Fitting a nanobody to a cotton metacaspase-9-like protein

How does a binder hold a surface that mixes greasy side chains, charges of both signs and exposed backbone? It has to cover the first, accommodate the second and offer hydrogen bonds to the third. That is the problem at this site on the metacaspase-9-like protein of Gossypium hirsutum. Every structure and binding effect described here comes from computation, not experiment.

The target sequence, possibly one domain of the protein: MATECKKRAVLVGCNYPNTINELSGCVNDVKAMREMIVSRFGFDSENVELLTDEPESTYKPTRANIMAELKKMVVAAKEGDVLLFHFSGHGIVHRIDPHQPPNEGEAIVPCDLNPIFDVDLGQLIQQLPSGSSFTMISDSCHSGGLIDKSKEQIGPHSTLKGYSTTC

The starting nanobody: EVQLVESGGGLVQPGGSLRLSCTTSTSDLIFFLFGWYRQAPGKQRELVASINVRKNTKYADSMKGRFTISRDNARNTVFLEMNNLTTEDTAVYYCNARRTIRNSDAPDYWGQGTQVTVSS

Predicted structure:
């Protein structure tokens, strides 16, 4: 019987290649996160799932695939486990009134453009056992895609356990 | 760049109905809050209705119940159905798309407008 607490991660990078929404740093950010958590934070590589929308990837970070990996991680979780979800890609705010301050939810945008809303994630994490922790890091690489016409910008980076950079 | 083209305006008698259409040049509508605005002669442009990615809607108080905004993502089109029109609804109606991407500095996109004239 294993009594040791486990560290598990789902890392998702979406660059949206060959689309008007293309970014240029999100895949690299999650690869760097994977290296860091395996080398410095005690994650076993077998417990880290990496999904990217690189052309050669056979398991793309669609909404369905991301939710499936998160569910697997949540179902496997035990008391004391440390869970990390890192998403790098576009985020949206789904406000209804453009003239009111935001009091709206947020969503992340998978490679198939089917958003995952904050409420969807909340429903999933309600299944976690007492004593486990779930950290979400969400950032967007601010590189200028064709949509905004701006030059590459450095996106925010978050360290493990310190941040929620909800887009 | 996103281009918006309005259509469906025209002359209508009081009590009549019109359906305005706004066709977009992009298929990634999830990144946009869409709205219809109107501007009567000598007045400021005002929000009529808006619709977000989850298809939640908001209406200016004076239009609620008479106007309906909708979006057809498959056809890249946003609609405004206007019923029980009065002369006070005479205006140029504009389609607006606002990016909802966090940390985006892209400007709003506007159509050229379509004239609605309510006159007996």
């Amino acid at each position: 019987m294993a009594t040791e607490c486990k560290k598990r991660a789902v890392l998702v990078g979406c660059n949206y290649p060959n689309t008007i929404n293309e970014l240029s740093g999100c895949v690299n950010d999650v690869k760097a996160m994977r290296e860091m958590i395996v080398s410095r934070f005690g994650f076993d590589s077998e417990n880290v799932e990496l999904l990217t929308d690189e052309p050669e990837s056979t398991y793309k970070p669609t909404r369905a695939n991301i939710m499936a990996e998160l569910k697997k991680m949540v179902v496997a979780a035990k008391e004391g486990d440390v869970l990390l979800f890192h998403f790098s890609g576009h985020g949206i705010v789904h406000r209804i009134d453009p003239h009111q301050p935001p009091n709206e939810g947020e969503a992340i945008v998978p490679c198939d453009l089917n958003p995952i809303f904050d409420v969807d994630l909340g429903q999933l994490i309600q299944q976690l056992p007492s004593g486990s922790s779930f950290t979400m890091i969400s950032d967007s690489c601010h590189s200028g895609g064709l949509i905004d016409k701006s030059k590459e910008q450095i996106g925010p980076h978050s360290t493990l356990k310190g941040y929620s950079t909800t887009c | 760049e996103v281009q918006l083209v309005e259509s469906g305006g025209g002359l209508v008698q009081p009590g009549g109905s019109l359906r305005l259409s706004c066709t977009t040049s992009t298929s990634d509508l999830i990144f946009f809050l869409f709205g219809w605005y109107r501007q009567a002669p000598g007045k400021q442009r005002e929000l009529v209705a808006s619709i977000n990615v989850r298809k939640n809607t908001k209406y200016a108080d004076s239009m609620k119940g008479r106007f309906t905004i909708s979006r057809d993502n498959a056809r890249n089109t946003v609609f405004l159905e206007m019923n029980n029109l009065t002369t006070e609804d005479t205006a140029v109606y504009y389609c607006n798309a606002r990016r909802t991407i966090r940390n985006s500095d892209a400007p709003d996109y506007w159509g050229q407008g379509t004239q609605v004239t309510v006159s007996s």

Residues are numbered sequentially along each chain, without an antibody numbering scheme. At the start, the binder's CDR1 loop lies against target N21 and a hydrophobic patch including I92, V109 and L113. CDR2 meets the target loop around I96, and CDR3 pairs its backbone with target strand residues G91 and V93. Each step mutates the binder and is compared with the incumbent, the best design so far.

Does K58L with I101R leave binding unchanged? Yes, it is predicted to be about the same. In CDR2, leucine gives up the lysine's salt bridge to target D97 but packs against both I96 and D97, which may compensate. In CDR3, R101 only grazes the target, as the isoleucine did. The starting design remains the incumbent.

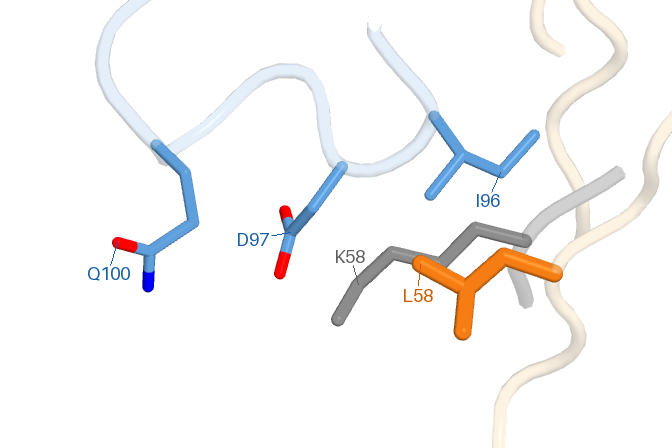
K58L is shown near target I96 and D97, with the old side chain gray, the new one orange and target residues blue. The close-ups each come from a single predicted structure, whose polar contacts are dashed; only those that persist from model to model count as bonds in the text.

Do D28Q and R102Y do anything to binding at all? Yes, they are predicted to weaken it, and are dropped. Q28 in CDR1 keeps the hydrogen bond to target N21 and adds packing on L113. In CDR3, tyrosine replaces the salt bridge to target E106 with a hydrogen bond and loses the backbone pairing with G91. That lost pairing may be the cost, though the mutations are not tested separately.

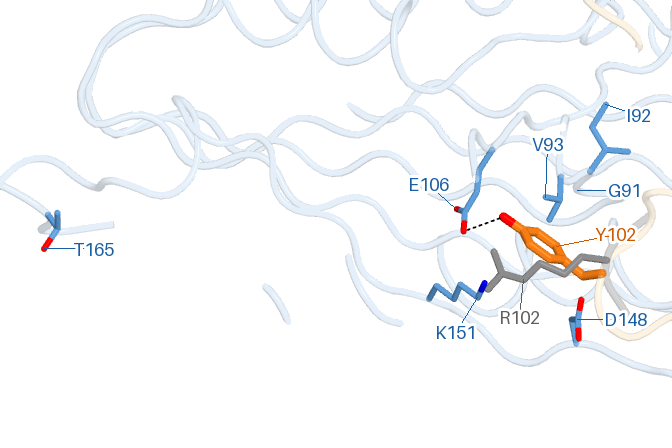
R102Y is shown with target G91, V93 and E106.

How does binding shift, if at all, with L33G and T100E? It shifts downward in the model, so neither is kept. Glycine has no side chain to replace the CDR1 leucine's packing on target I96 and P98, and binder N52 also loses its hold on H94 and I96. E100 in CDR3 keeps the backbone bond to target V93 and touches H94, but sets a charge beside a largely nonpolar strand.

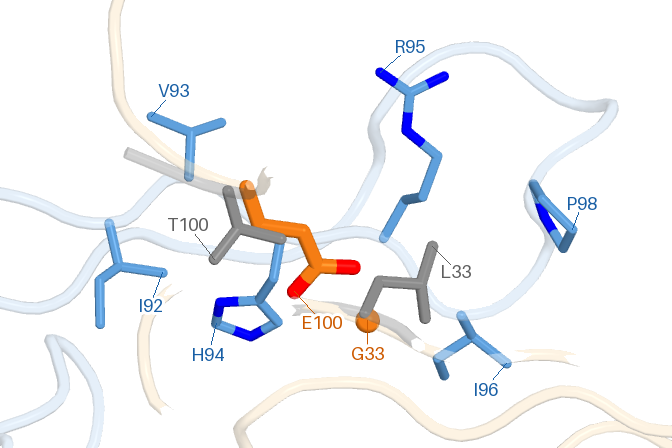
T100E and L33G are shown with target V93, H94, I96 and P98.

What's the likely effect of N56H with T100D? A predicted loss, and the incumbent stays. H56 in CDR2 gains a hydrogen bond to target E104, and D100 forms a salt bridge with R95, while binder V53 loses its packing on F117. The new contacts look favorable and do not explain the result. Possibly they fail to repay the cost of taking polar groups out of water.

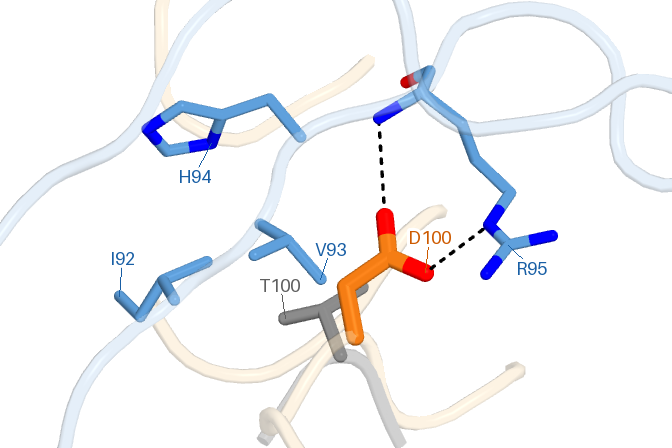
T100D is shown with target V93, H94 and R95.

Is binding unchanged by T57F and I101Y? No, predicted binding goes down, and both are discarded. Position 57 in CDR2 only brushes target I96 with either side chain. Y101 reaches target I147, whereas isoleucine skimmed H90, G91 and I92. The contacts offer no clear cause, although binder R98 now sits near the like charge of target R95.

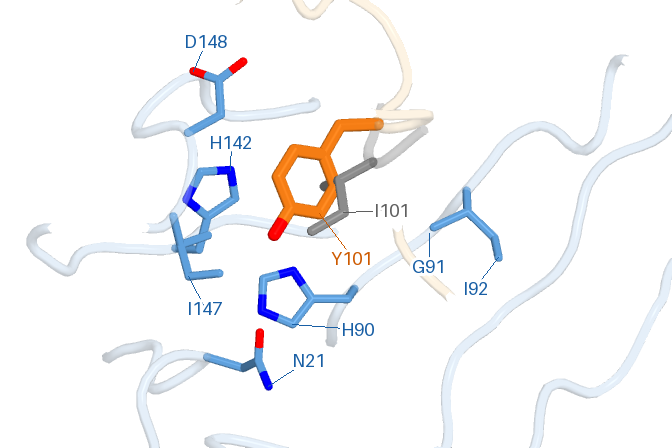
I101Y is shown with target H90, G91, I92 and I147.

Do I30L and R54F make any difference? Yes, they greatly weaken predicted binding and are rejected. In the incumbent, I30 in CDR1 rests on target V109, L113 and P115, and R54 in CDR2 lies against H94 and F117. The variant cannot be placed reliably on the target, so there are no new contacts to read and neither mutation can be singled out.

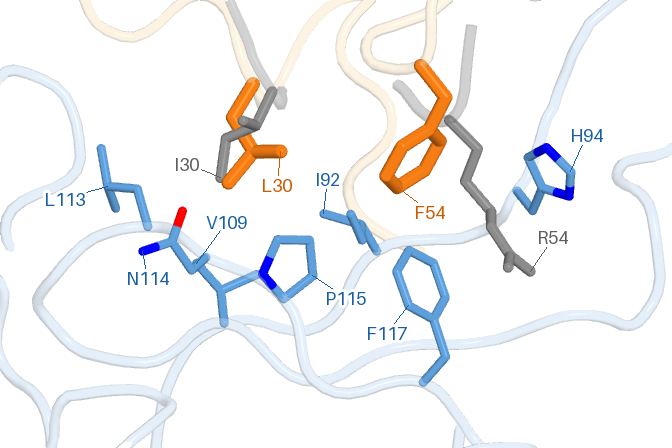
R54F and I30L are shown with target H94, L113, P115 and F117.

Can you tell me how binding shifts with I101L and R102L? It hardly shifts in the model, and the incumbent holds. L101 stays at the fringe of the interface. L102 loses the salt bridge to target E106, but keeps the backbone bond to G91 and packs along G91, I92, V93 and E106. This suggests that the charge is dispensable when pairing and packing survive.

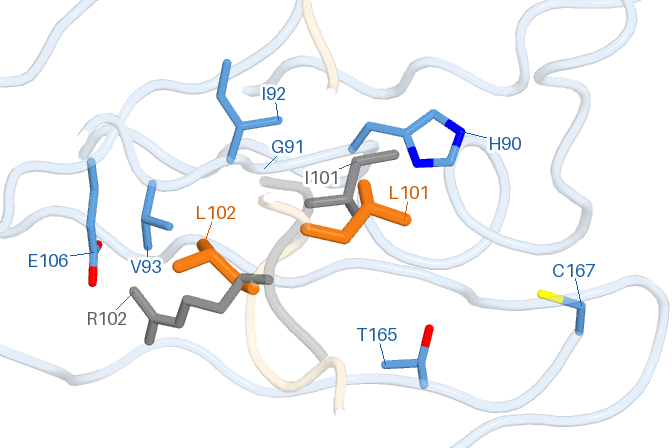
R102L and I101L are shown with target G91, I92, V93 and E106.

What should we expect from I30V with R102K? A predicted gain, making this the new incumbent. The smaller valine keeps only target P115 from the isoleucine's contacts. Lysine retains both the G91 backbone bond and the E106 salt bridge, and adds packing on target G91 and I92. A slimmer cation may fit this strand better, but the credit belongs to the pair.

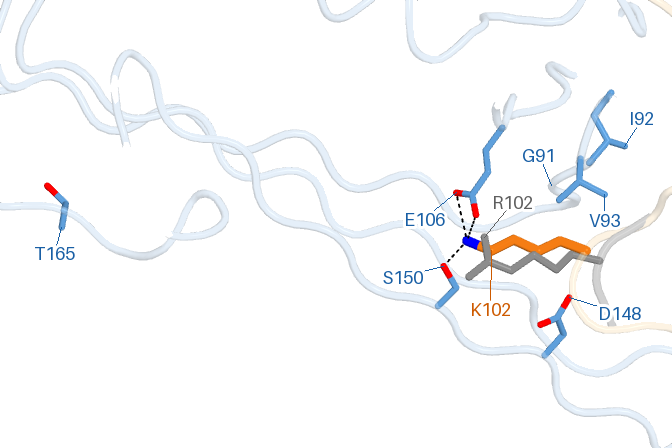
R102K is shown with target G91, I92 and E106.

Do D28E and T100I leave binding as it is? No, predicted binding goes up, and both are carried forward. Aspartate bonded only to target N21. The longer glutamate also hydrogen-bonds to T19 and the backbone of I20 and N21, and packs on T19 and L113. I100 keeps the backbone bond to target V93 and now packs on I92. Better polar reach and better hydrophobic cover could both contribute.

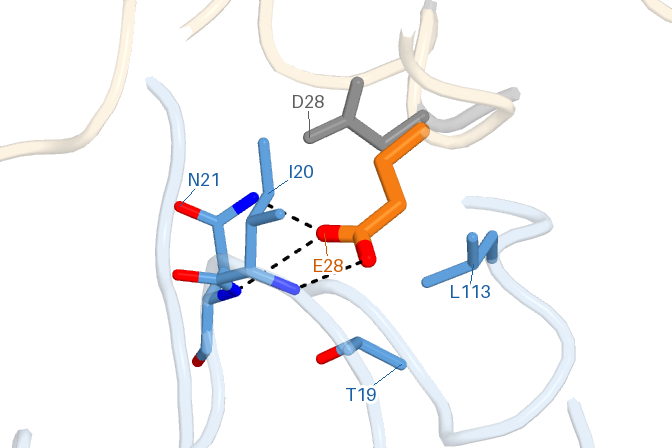
D28E is shown with target T19, I20, N21 and L113.

Does I101F with N103Q affect binding at all? Yes, the pair weakens it in the model and is set aside. F101 packs on target H90 and H142, but Q103 in CDR3 loses the hydrogen bond and packing that asparagine had with D148. Both aromatics tried at 101 add contact yet appear in weaker predicted binders, hinting that a ring suits this spot poorly.

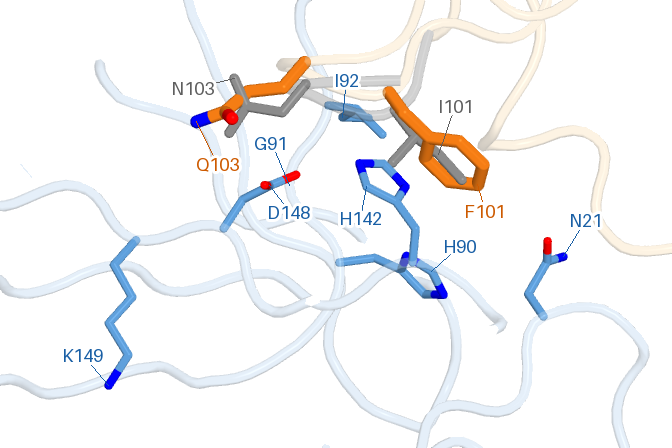
I101F and N103Q are shown with target H90, H142 and D148.

Which way, if any, does binding move with F31V and I100V? Sharply downward, by prediction, so the incumbent stands. The ring of F31 in CDR1 spans target N21, H90, I92, V109 and L113, while valine only just reaches N21. V100 preserves the isoleucine's contacts with target I92 and V93, so the emptied space at 31 is the likelier cause.

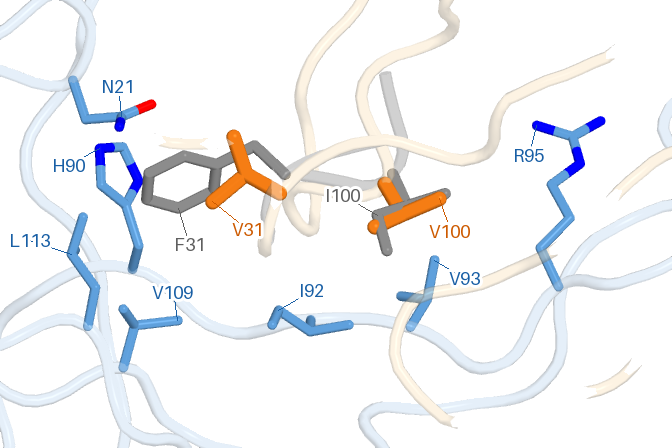
I100V and F31V are shown with target N21, H90, I92, V93 and L113.

What's the likely effect of N56G with N103D? No real change is predicted, and neither is adopted. Glycine removes a side chain that was hardly touching target I96 and E104. D103 trades the hydrogen bond to target D148 for packing on K151, plausibly moving away from a like charge. The D148 bond therefore seems replaceable.

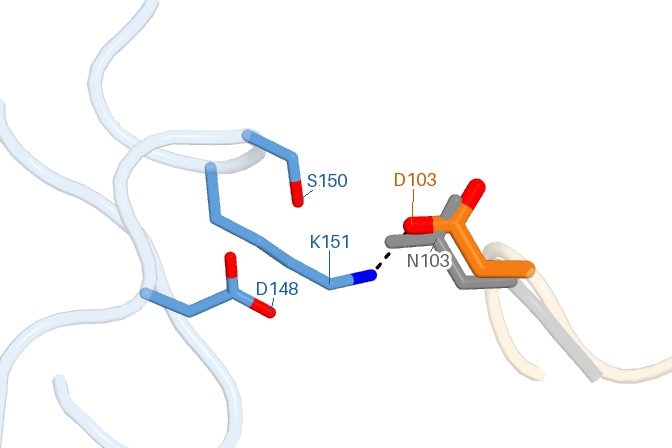
N103D is shown with target D148, S150 and K151.

Does binding stay the same with F31R and L33W? No, predicted binding falls steeply, and both are dropped. The model finds no trustworthy arrangement for the complex. Arginine would bring a charge to the largely hydrophobic patch that F31 covers, and tryptophan might crowd target R95, I96 and P98, where L33 packs. Either could be responsible.

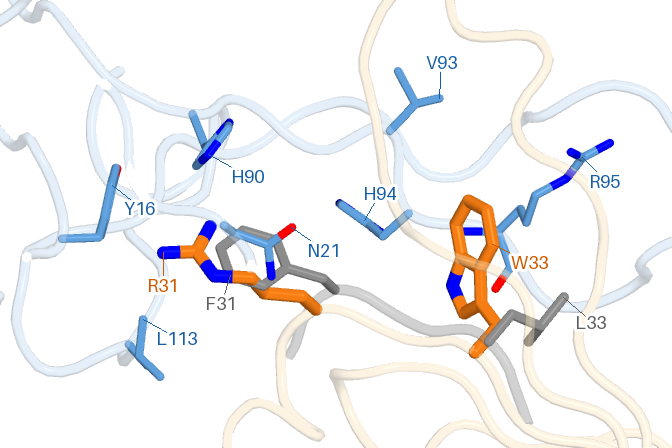
F31R and L33W are shown on the earlier design's pose, with target N21, H90, R95 and L113.

Do F31I and I101L do anything to binding? Yes, a large weakening is predicted, and the incumbent stays. Like valine, I31 keeps only a glancing contact with target N21, while L101 packs on H90. Since I101L appeared earlier in a neutral pair, the lost ring is the main suspect. Hydrophobicity alone seems insufficient at 31.

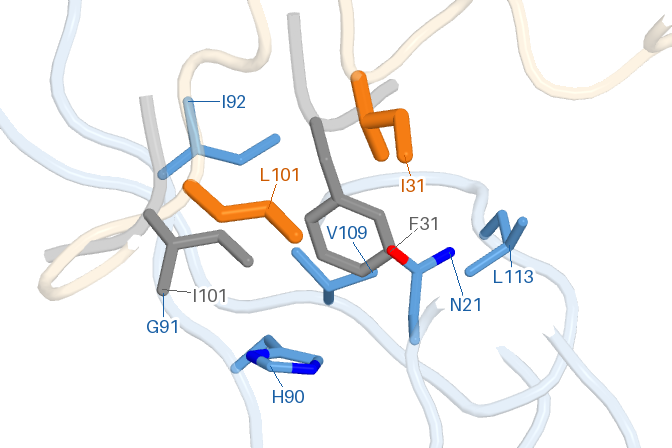
F31I and I101L are shown with target N21, H90, I92, V109 and L113.

Could you say how binding shifts with N56E and K58I? It shifts upward in the model, and this becomes the incumbent. Where asparagine made little contact, E56 hydrogen-bonds to target H94 and packs on I96. I58 still touches target D97, but loses the salt bridge and the I96 contact. Together with K58L, this suggests that the bridge contributes little, and the new contacts at 56 may supply the gain.

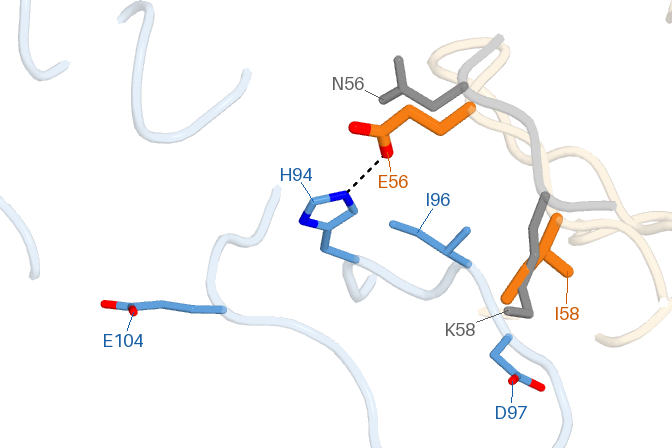
K58I and N56E are shown with target H94, I96 and D97.

What is likely to follow from K102E with N103S? A predicted loss, so neither is kept. E102 retains the backbone bond to target G91 and gains one to the backbone of G105, but forfeits the E106 salt bridge. S103 loses a faint contact with target E152. As leucine was tolerated at 102, placing an acid near E106 may matter more than losing the bridge.

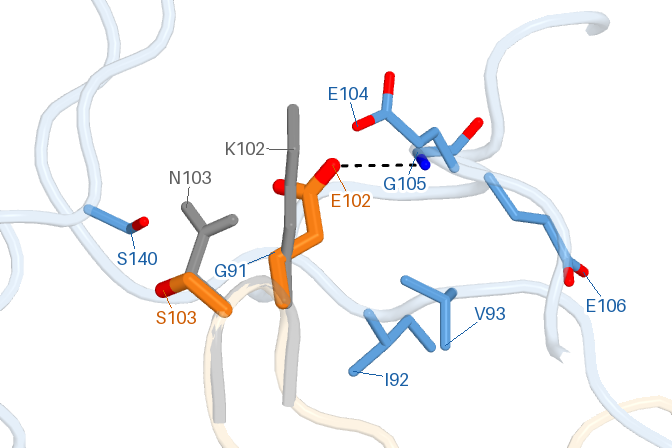
K102E and N103S are shown with target G91, V93, G105 and E106.

The best design overall carries D28E, I30V, N56E, K58I, T100I and R102K. It is predicted to bind far better than the start, with a confidently modelled interface.

Its sequence: EVQLVESGGGLVQPGGSLRLSCTTSTSELVFFLFGWYRQAPGKQRELVASINVRKETIYADSMKGRFTISRDNARNTVFLEMNNLTTEDTAVYYCNARRIIKNSDAPDYWGQGTQVTVSS

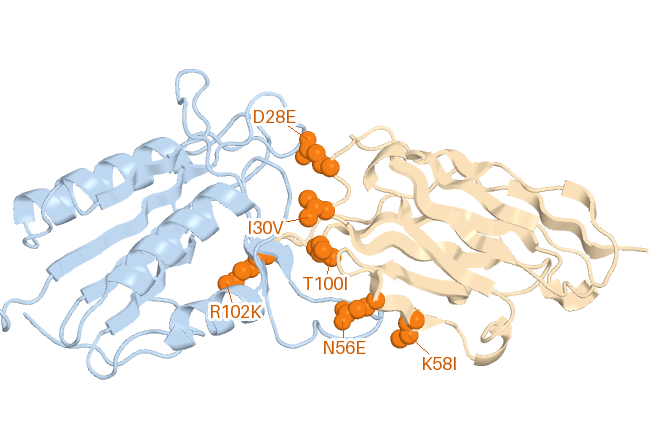
The final complex is shown with the target pale blue, the binder pale orange and the side chains that differ from the start as orange spheres.

So what does this target want from a binder? Bearing in mind that the mutations came in pairs, the predictions favor phenylalanine at binder 31, covering the patch around target H90, I92, V109 and L113, with valine at 30 and leucine at 33. They favor CDR3 backbone pairing with target V93 and G91, with isoleucine at binder 100 against I92 and lysine at binder 102 facing E106. At the edges, they favor glutamates at binder 28 and 56, reaching the target's T19 to N21 loop and H94 respectively, while binder 58 can be aliphatic.

The predictions argue against smaller or charged residues at binder 31, glycine or tryptophan at 33, acids at 100 or 102, aromatics at 101 or 102, and combining I30L with R54F. A new salt bridge is no guarantee of a predicted gain here, and shape and backbone pairing appear to count for more.